# A helical minibinder against a clostridial homeodomain-type protein

The target is a homeodomain phBC6A51-type domain-containing protein from Clostridia, possibly a single domain of it: MARKRVFTEDLIAAFLEYDKISDIMRATGLSRNTVTRYRDDPQFQDILNQRRVQIIRRSVQKMQQSLTDCVNVLNRIINNDDISPQIRVNAIQIMMSQCKSWTETADLAERVEALERQSKEE

The starting binder has 63 residues in two helices: SKEERKKLKKAAEENDKSGLDGLKEALELIKDNEELFKELAEAIKSLQEAIEEFFEAFDILFS

The predicted pose of the binder on its target:
Amino acid sequence: MARKRVFTEDLIAAFLEYDKISDIMRATGLSRNTVTRYRDDPQFQDILNQRRVQIIRRSVQKMQQSLTDCVNVLNRIINNDDISPQIRVNAIQIMMSQCKSWTETADLAERVEALERQSKEE
Amino acid sequence: SKEERKKLKKAAEENDKSGLDGLKEALELIKDNEELFKELAEAIKSLQEAIEEFFEAFDILFS
């Protein structure tokens, strides 16, 4: 009868992946009442919120790496003498526009990090 | 706050659209270079997946 409440990774993953209770029930095999009880548990919601902020932060870090990879290919185009001068000039123009995207992604990363600190201090 | 979250989401949407359009243009420029095309296409795909992951988590967390 006494039961320690354990927030398993599979349970957390189901709530992170699905937003409908019926989908969470299907993924976990739990009853509607049990899924609703977890959803309404403040401690569980805190864990979910921390994981969601971490996922957002990781996605921004992945954006930064993917942008770097794209710029590396653009650099190889620009520095390849076998590619026509017009294509190389066009690639330079695109790279310059990507500098704005990099700056905005870095700013986004700082805002997400500040949000994560704010939620932990509360 | 709700307003800060809306501003953050809108800024991310505008940033993602501008960045992806430029990168897709670069892909057309090098379509005849099979090695560079493949490398850029894979990087763009990774970027698109990261963007999707961001908005999925963002909508759930802040909707």
């Amino acid at each position: 009868m006494a039961r320690k409440r354990v927030f398993t990774e599979d349970l957390i993953a189901a709530f992170l992946e699905y937003d409908k209770i019926s989908d969470i029930m299907r993924a976990t095999g739990l009853s509607r009442n049990t899924v609703t009880r977890y959803r309404d548990d403040p401690q569980f919601q805190d864990i979910l919120n921390q994981r969601r902020v971490q996922i957002i932060r990781r996605s921004v870090q992945k954006m930064q790496q993917s942008l770097t990879d794209c710029v590396n290919v653009l650099n190889r185009i620009i520095n390849n003498d076998d590619i026509s001068p017009q294509i190389r000039v066009n690639a330079i123009q695109i790279m310059m526009s990507q500098c704005k995207s990099w700056t905005e992604t870095a700013d986004l990363a700082e805002r997400v990090e500040a949000l994560e600190r704010q939620s932990k201090e509360e | 706050s709700k307003e800060e979250r809306k501003k953050l989401k809108k800024a991310a949407e505008e940033n993602d659209k501008s960045g992806l359009d430029g990168l897709k243009e670069a892909l057309e420029l090098i379509k005849d270079n099979e090695e560079l095309f493949k490398e850029l296409a894979e990087a763009i795909k990774s970027l698109q997946e990261a963007i999707e992951e961001f908005f999925e988590a963002f909508d759930i967390l802040f909707s």

The site is largely helical. Binder helix 1 runs along the target from I94 to R111. Helix 2 follows a mostly nonpolar strip through target I56, V60, M63, L67, C70 and V73, flanked by R52, K62 and R76. Every structure and binding outcome here is computed rather than measured. Each variant is made from, and compared with, the best design so far, called the reference.

## The pocket around binder F54

With A26S/F54M in the binder, predicted affinity falls. In the reference, A26 touches target I94, and F54 lies among target I56, V60, M63 and L108. The variant has no reliable pose, so neither mutation can be singled out.

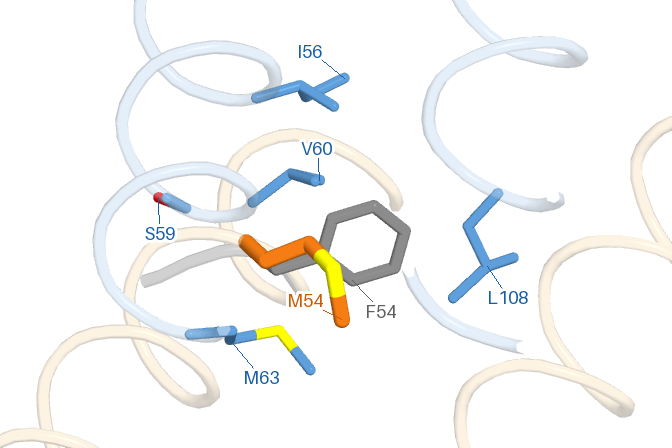
F54M among target I56, V60, M63 and L108, with the old side chain gray, the new one orange and target residues blue. These views use one predicted model apiece and draw its polar contacts as dashes; the discussion ignores those that don't recur across predictions.

G19P/F54L is predicted to match the reference, which stays. Binder L54 keeps target M63 and adds S59, but loses I56, V60 and L108. At binder position 19, the backbone hydrogen bond moves from target Q98 to W102, and the proline meets T105. These shifts along helix 1 may offset the smaller side chain at 54.

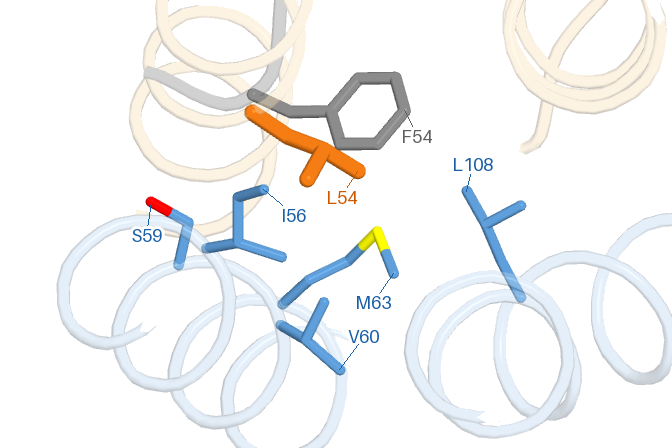
F54L beside target I56, S59, V60, M63 and L108.

The interface after I30L/E35D/F54Y is predicted to be less stable. Binder I30 originally rests against target I77, and E35 pairs with target R76. Tyrosine could strand a hydroxyl in the nonpolar pocket, but without a dependable pose the cause is open.

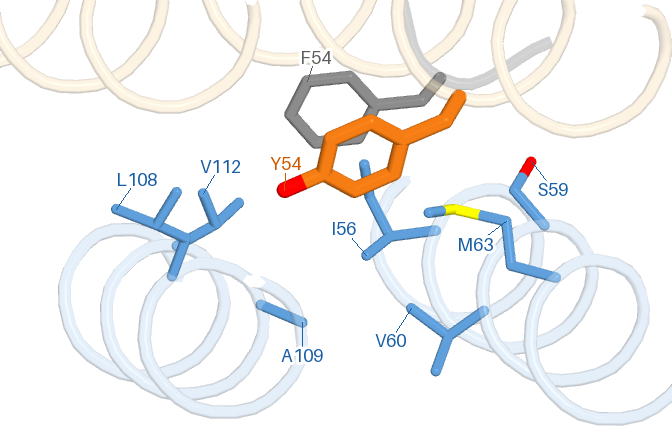
F54Y among target I56, V60, M63, L108 and V112.

## The middle of helix 2

A43L seems, in the model, to hurt binding. The binder's alanine sits against target D69 and C70, and the leucine variant finds no convincing placement. The helices probably approach too closely here for a larger side chain.

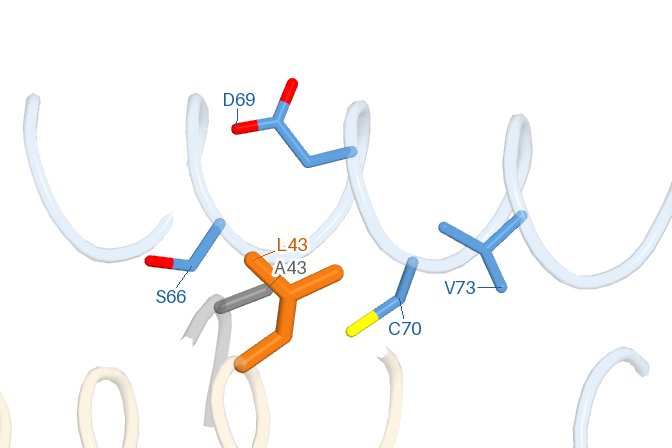
A43L near target S66, D69, C70 and V73.

Introducing L47E/F62N lowers predicted affinity. Binder L47 covers target M63, S66 and L67, while F62 touches target L115. No trustworthy complex emerges, perhaps because both mutations bring polar groups to greasy surfaces.

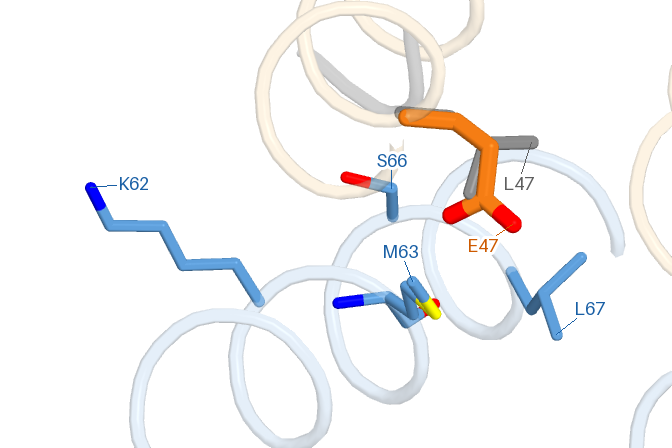
L47E beside target K62, M63, S66 and L67.

Against the reference, I30R/L47N is computed to be weaker. Again the pose is uncertain. Arginine facing target I77 and asparagine facing target M63 and L67 could each be costly to strip of water.

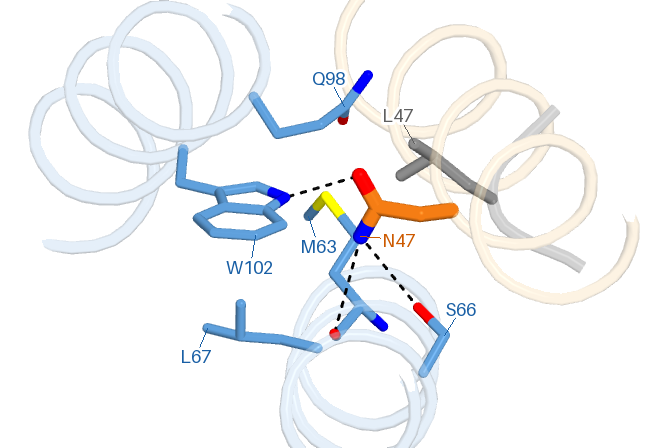
L47N near target M63, S66, L67, Q98 and W102.

## Along the length of helix 2

F54M alone yields a less stable predicted interface, with no settled pose. This mutation is therefore enough to set the design back without A26S. Flexible methionine probably fills the pocket less well than a rigid, flat ring.

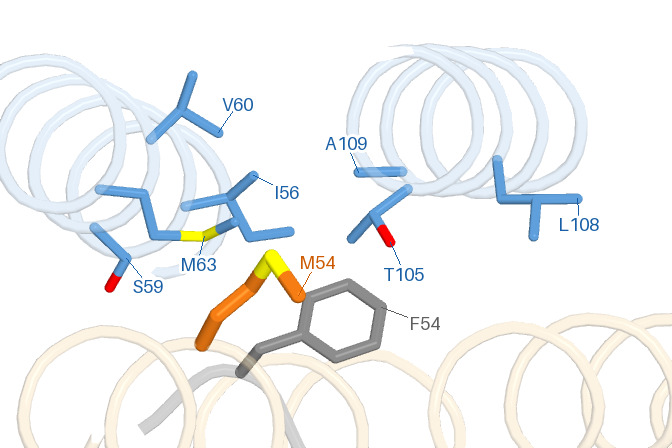
F54M surrounded by target I56, V60, M63, T105 and L108.

E39D/E56K/F58Y appears to help modelled binding and becomes the reference. Binder D39 keeps the salt bridge to target R76 with a shorter side chain. K56 grazes target E17, where glutamate had no steady partner, and Y58 touches target I56 more lightly than phenylalanine did. Better charge matching may contribute, but the contacts do not clearly explain the gain.

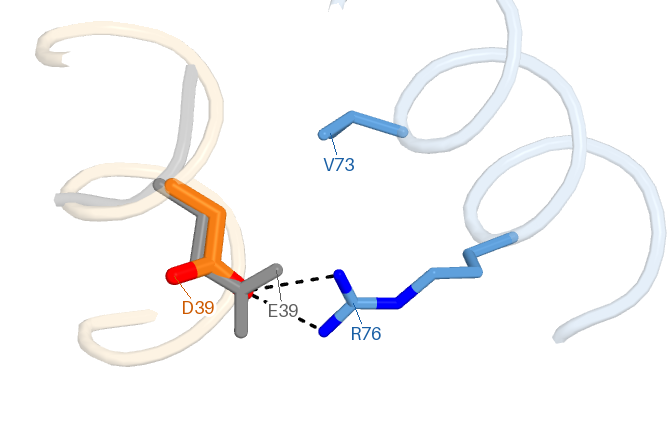
E39D with target V73 and R76.

Putting F54N into the binder sharply reduces predicted affinity. Phenylalanine covers target I56, V60 and M63, whereas the asparagine variant cannot be placed with confidence. A small amide probably leaves the pocket both underfilled and chemically mismatched.

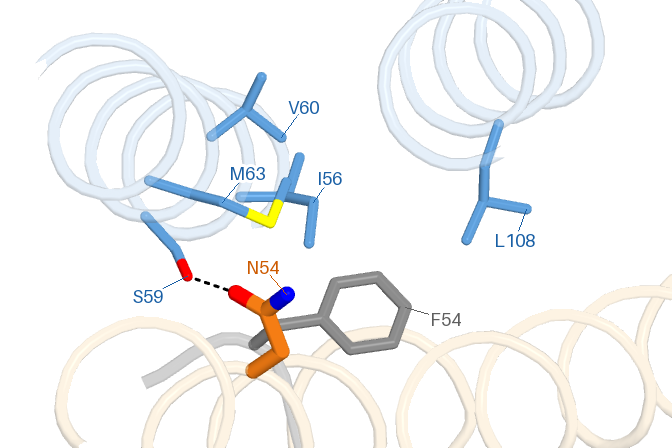
F54N among target I56, V60, M63 and L108.

Compared with the reference, L47M/A57Y/Y58M is predicted to be weaker. Binder Y57 hydrogen-bonds to the backbone of target L16 and reaches target R52, while M58 lies against target I56. However, M47 loses target M63 and a backbone bond to S66, and binder G19 and L23 leave target Q98. Peripheral gains apparently fail to repay central losses.

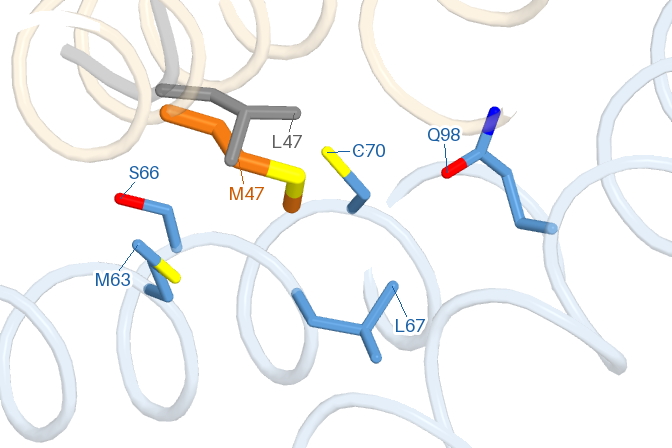
L47M near target M63, S66, L67, C70 and Q98.

## The contact face of helix 1

After I30F/Y58I, the modelled interface is far less stable and no clear pose remains. A ring at binder position 30 may crowd target I77, although the change at 58, near target I56, could also be responsible.

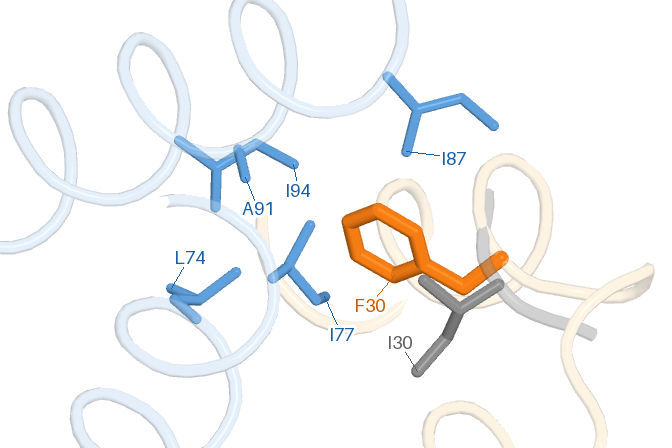
I30F among target L74, I77, I87, A91 and I94.

L8I looks helpful to predicted binding and is carried forward. Leucine touches target L108, and isoleucine extends that contact to R111 and L115. Binder E53 also settles against target I55 and S59. The side chains are isomers, so the benefit probably comes from shape.

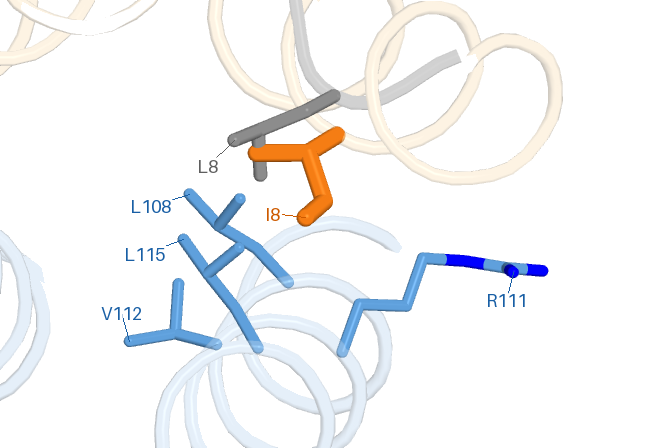
L8I against target L108, R111, V112 and L115.

With A26G/L29W, computed affinity drops. Binder W29 keeps target N90 and reaches I94, but G26 and the neighbouring E25 both lose I94. The ring may simply replace existing packing, while glycine tends to loosen a helix.

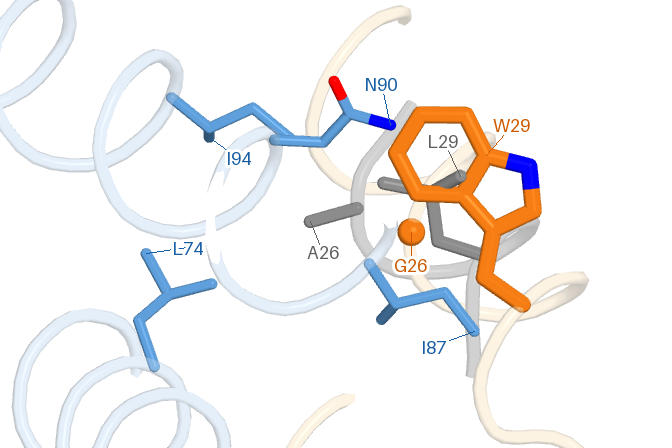
L29W and A26G near target L74, I87, N90 and I94.

D16L/E25K is predicted to be much stronger than the reference and replaces it. Binder D16 had no steady partner, whereas leucine nestles against target M63, W102 and T105. K25 only brushes target I94. Binder N15 gains a hydrogen bond to target E104, and binder K7 moves away from the like-charged target R111. New nonpolar burial at 16 is an attractive explanation, though neither mutation is tested alone.

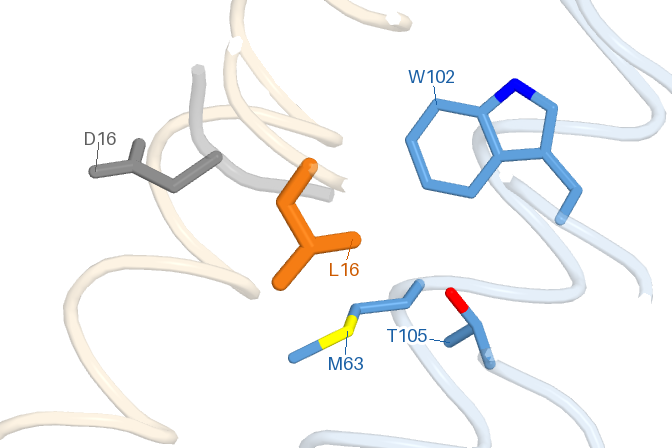
D16L with target M63, W102 and T105.

## The central patch and its charged borders

L47Y leaves a less stable interface in the prediction. The binder's tyrosine keeps target M63 and S66 but exchanges W102 for L67. Binder L16 also loses W102, and N15 loses its bond to target E104. The larger ring seems to disturb neighbouring packing, suggesting that hydrophobic surface must also have the right shape.

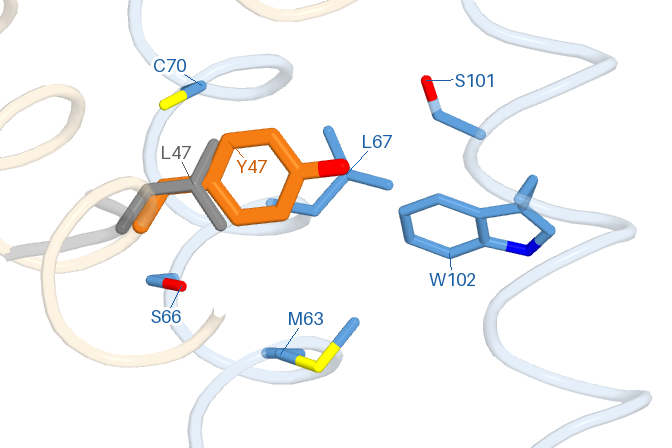
L47Y among target M63, S66, L67, C70 and W102.

D39R/F54M appears very damaging to computed binding. At binder position 39, the salt bridge to target R76 becomes a meeting of positive charges. M54 keeps target M63 and L108 and adds S59, but loses I56, V60 and V112. F54M is already unfavorable alone in an earlier background, and repulsion probably adds to the cost.

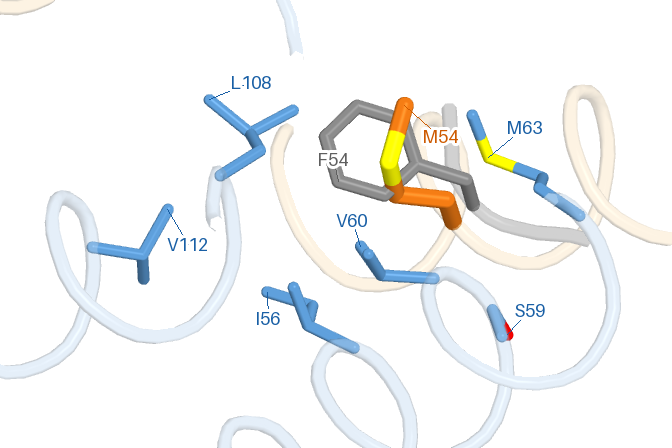
F54M near target I56, S59, V60, M63, L108 and V112.

When G22E/I60K enters the binder, predicted affinity rises, and both mutations are kept. Binder K60 preserves the packing against target R52 and adds a salt bridge to target D19, despite lying near the positive charge of R52. E22 only skims target I94, S97 and Q98. The new ion pair may help, as may replacing a glycine within a helix, even though binder L16 and L47 lose target W102.

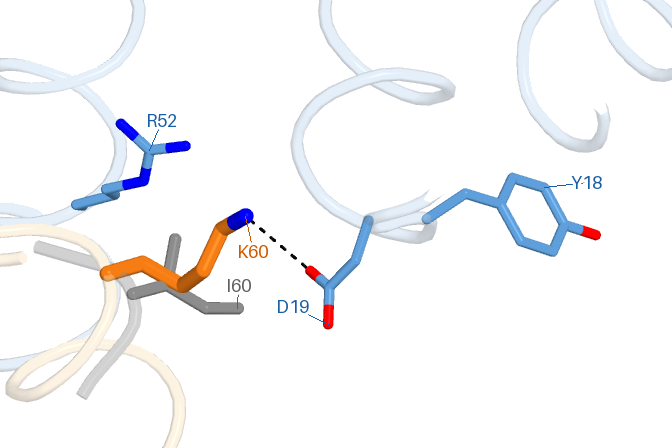
I60K beside target Y18, D19 and R52.

## What the target asks of a binder

The best design carries L8I/D16L/G22E/E25K/E39D/E56K/F58Y/I60K. It has a confidently modelled interface and is predicted to bind far better than the start.

Its sequence is: SKEERKKIKKAAEENLKSGLDELKKALELIKDNEELFKDLAEAIKSLQEAIEEFFKAYDKLFS

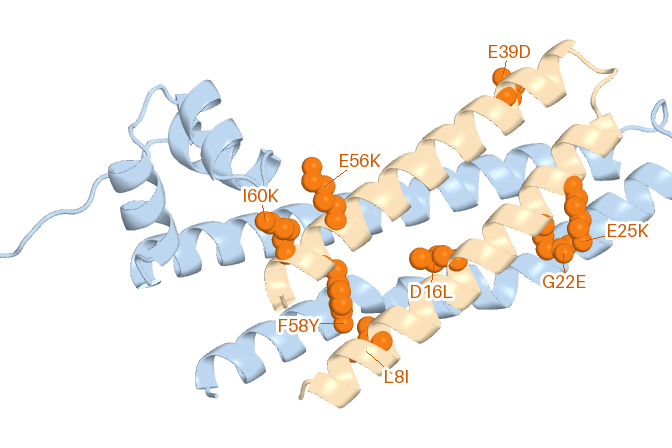
The final complex, with the target pale blue, the binder pale orange and side chains that differ from the start as orange spheres.

The predictions favor a closely fitted nonpolar core. Binder position 54 is best served by phenylalanine against target I56, V60, M63, L108 and V112, with leucine breaking even only alongside G19P. They also favor leucine at binder 47, a small alanine at 43 and isoleucine at 8. With less certainty, because these positions change only alongside others, they support leucine at 16 against target M63 and isoleucine at 30 against target I77.

At the borders, the models favor acids at binder 35 and 39 facing target R76, and lysine at 60 within reach of target D19. They argue against polar or charged side chains in the core, extra bulk at 43 or 47, methionine at 54 and positive charge at 39. New peripheral contacts appear worthwhile chiefly when the central packing survives.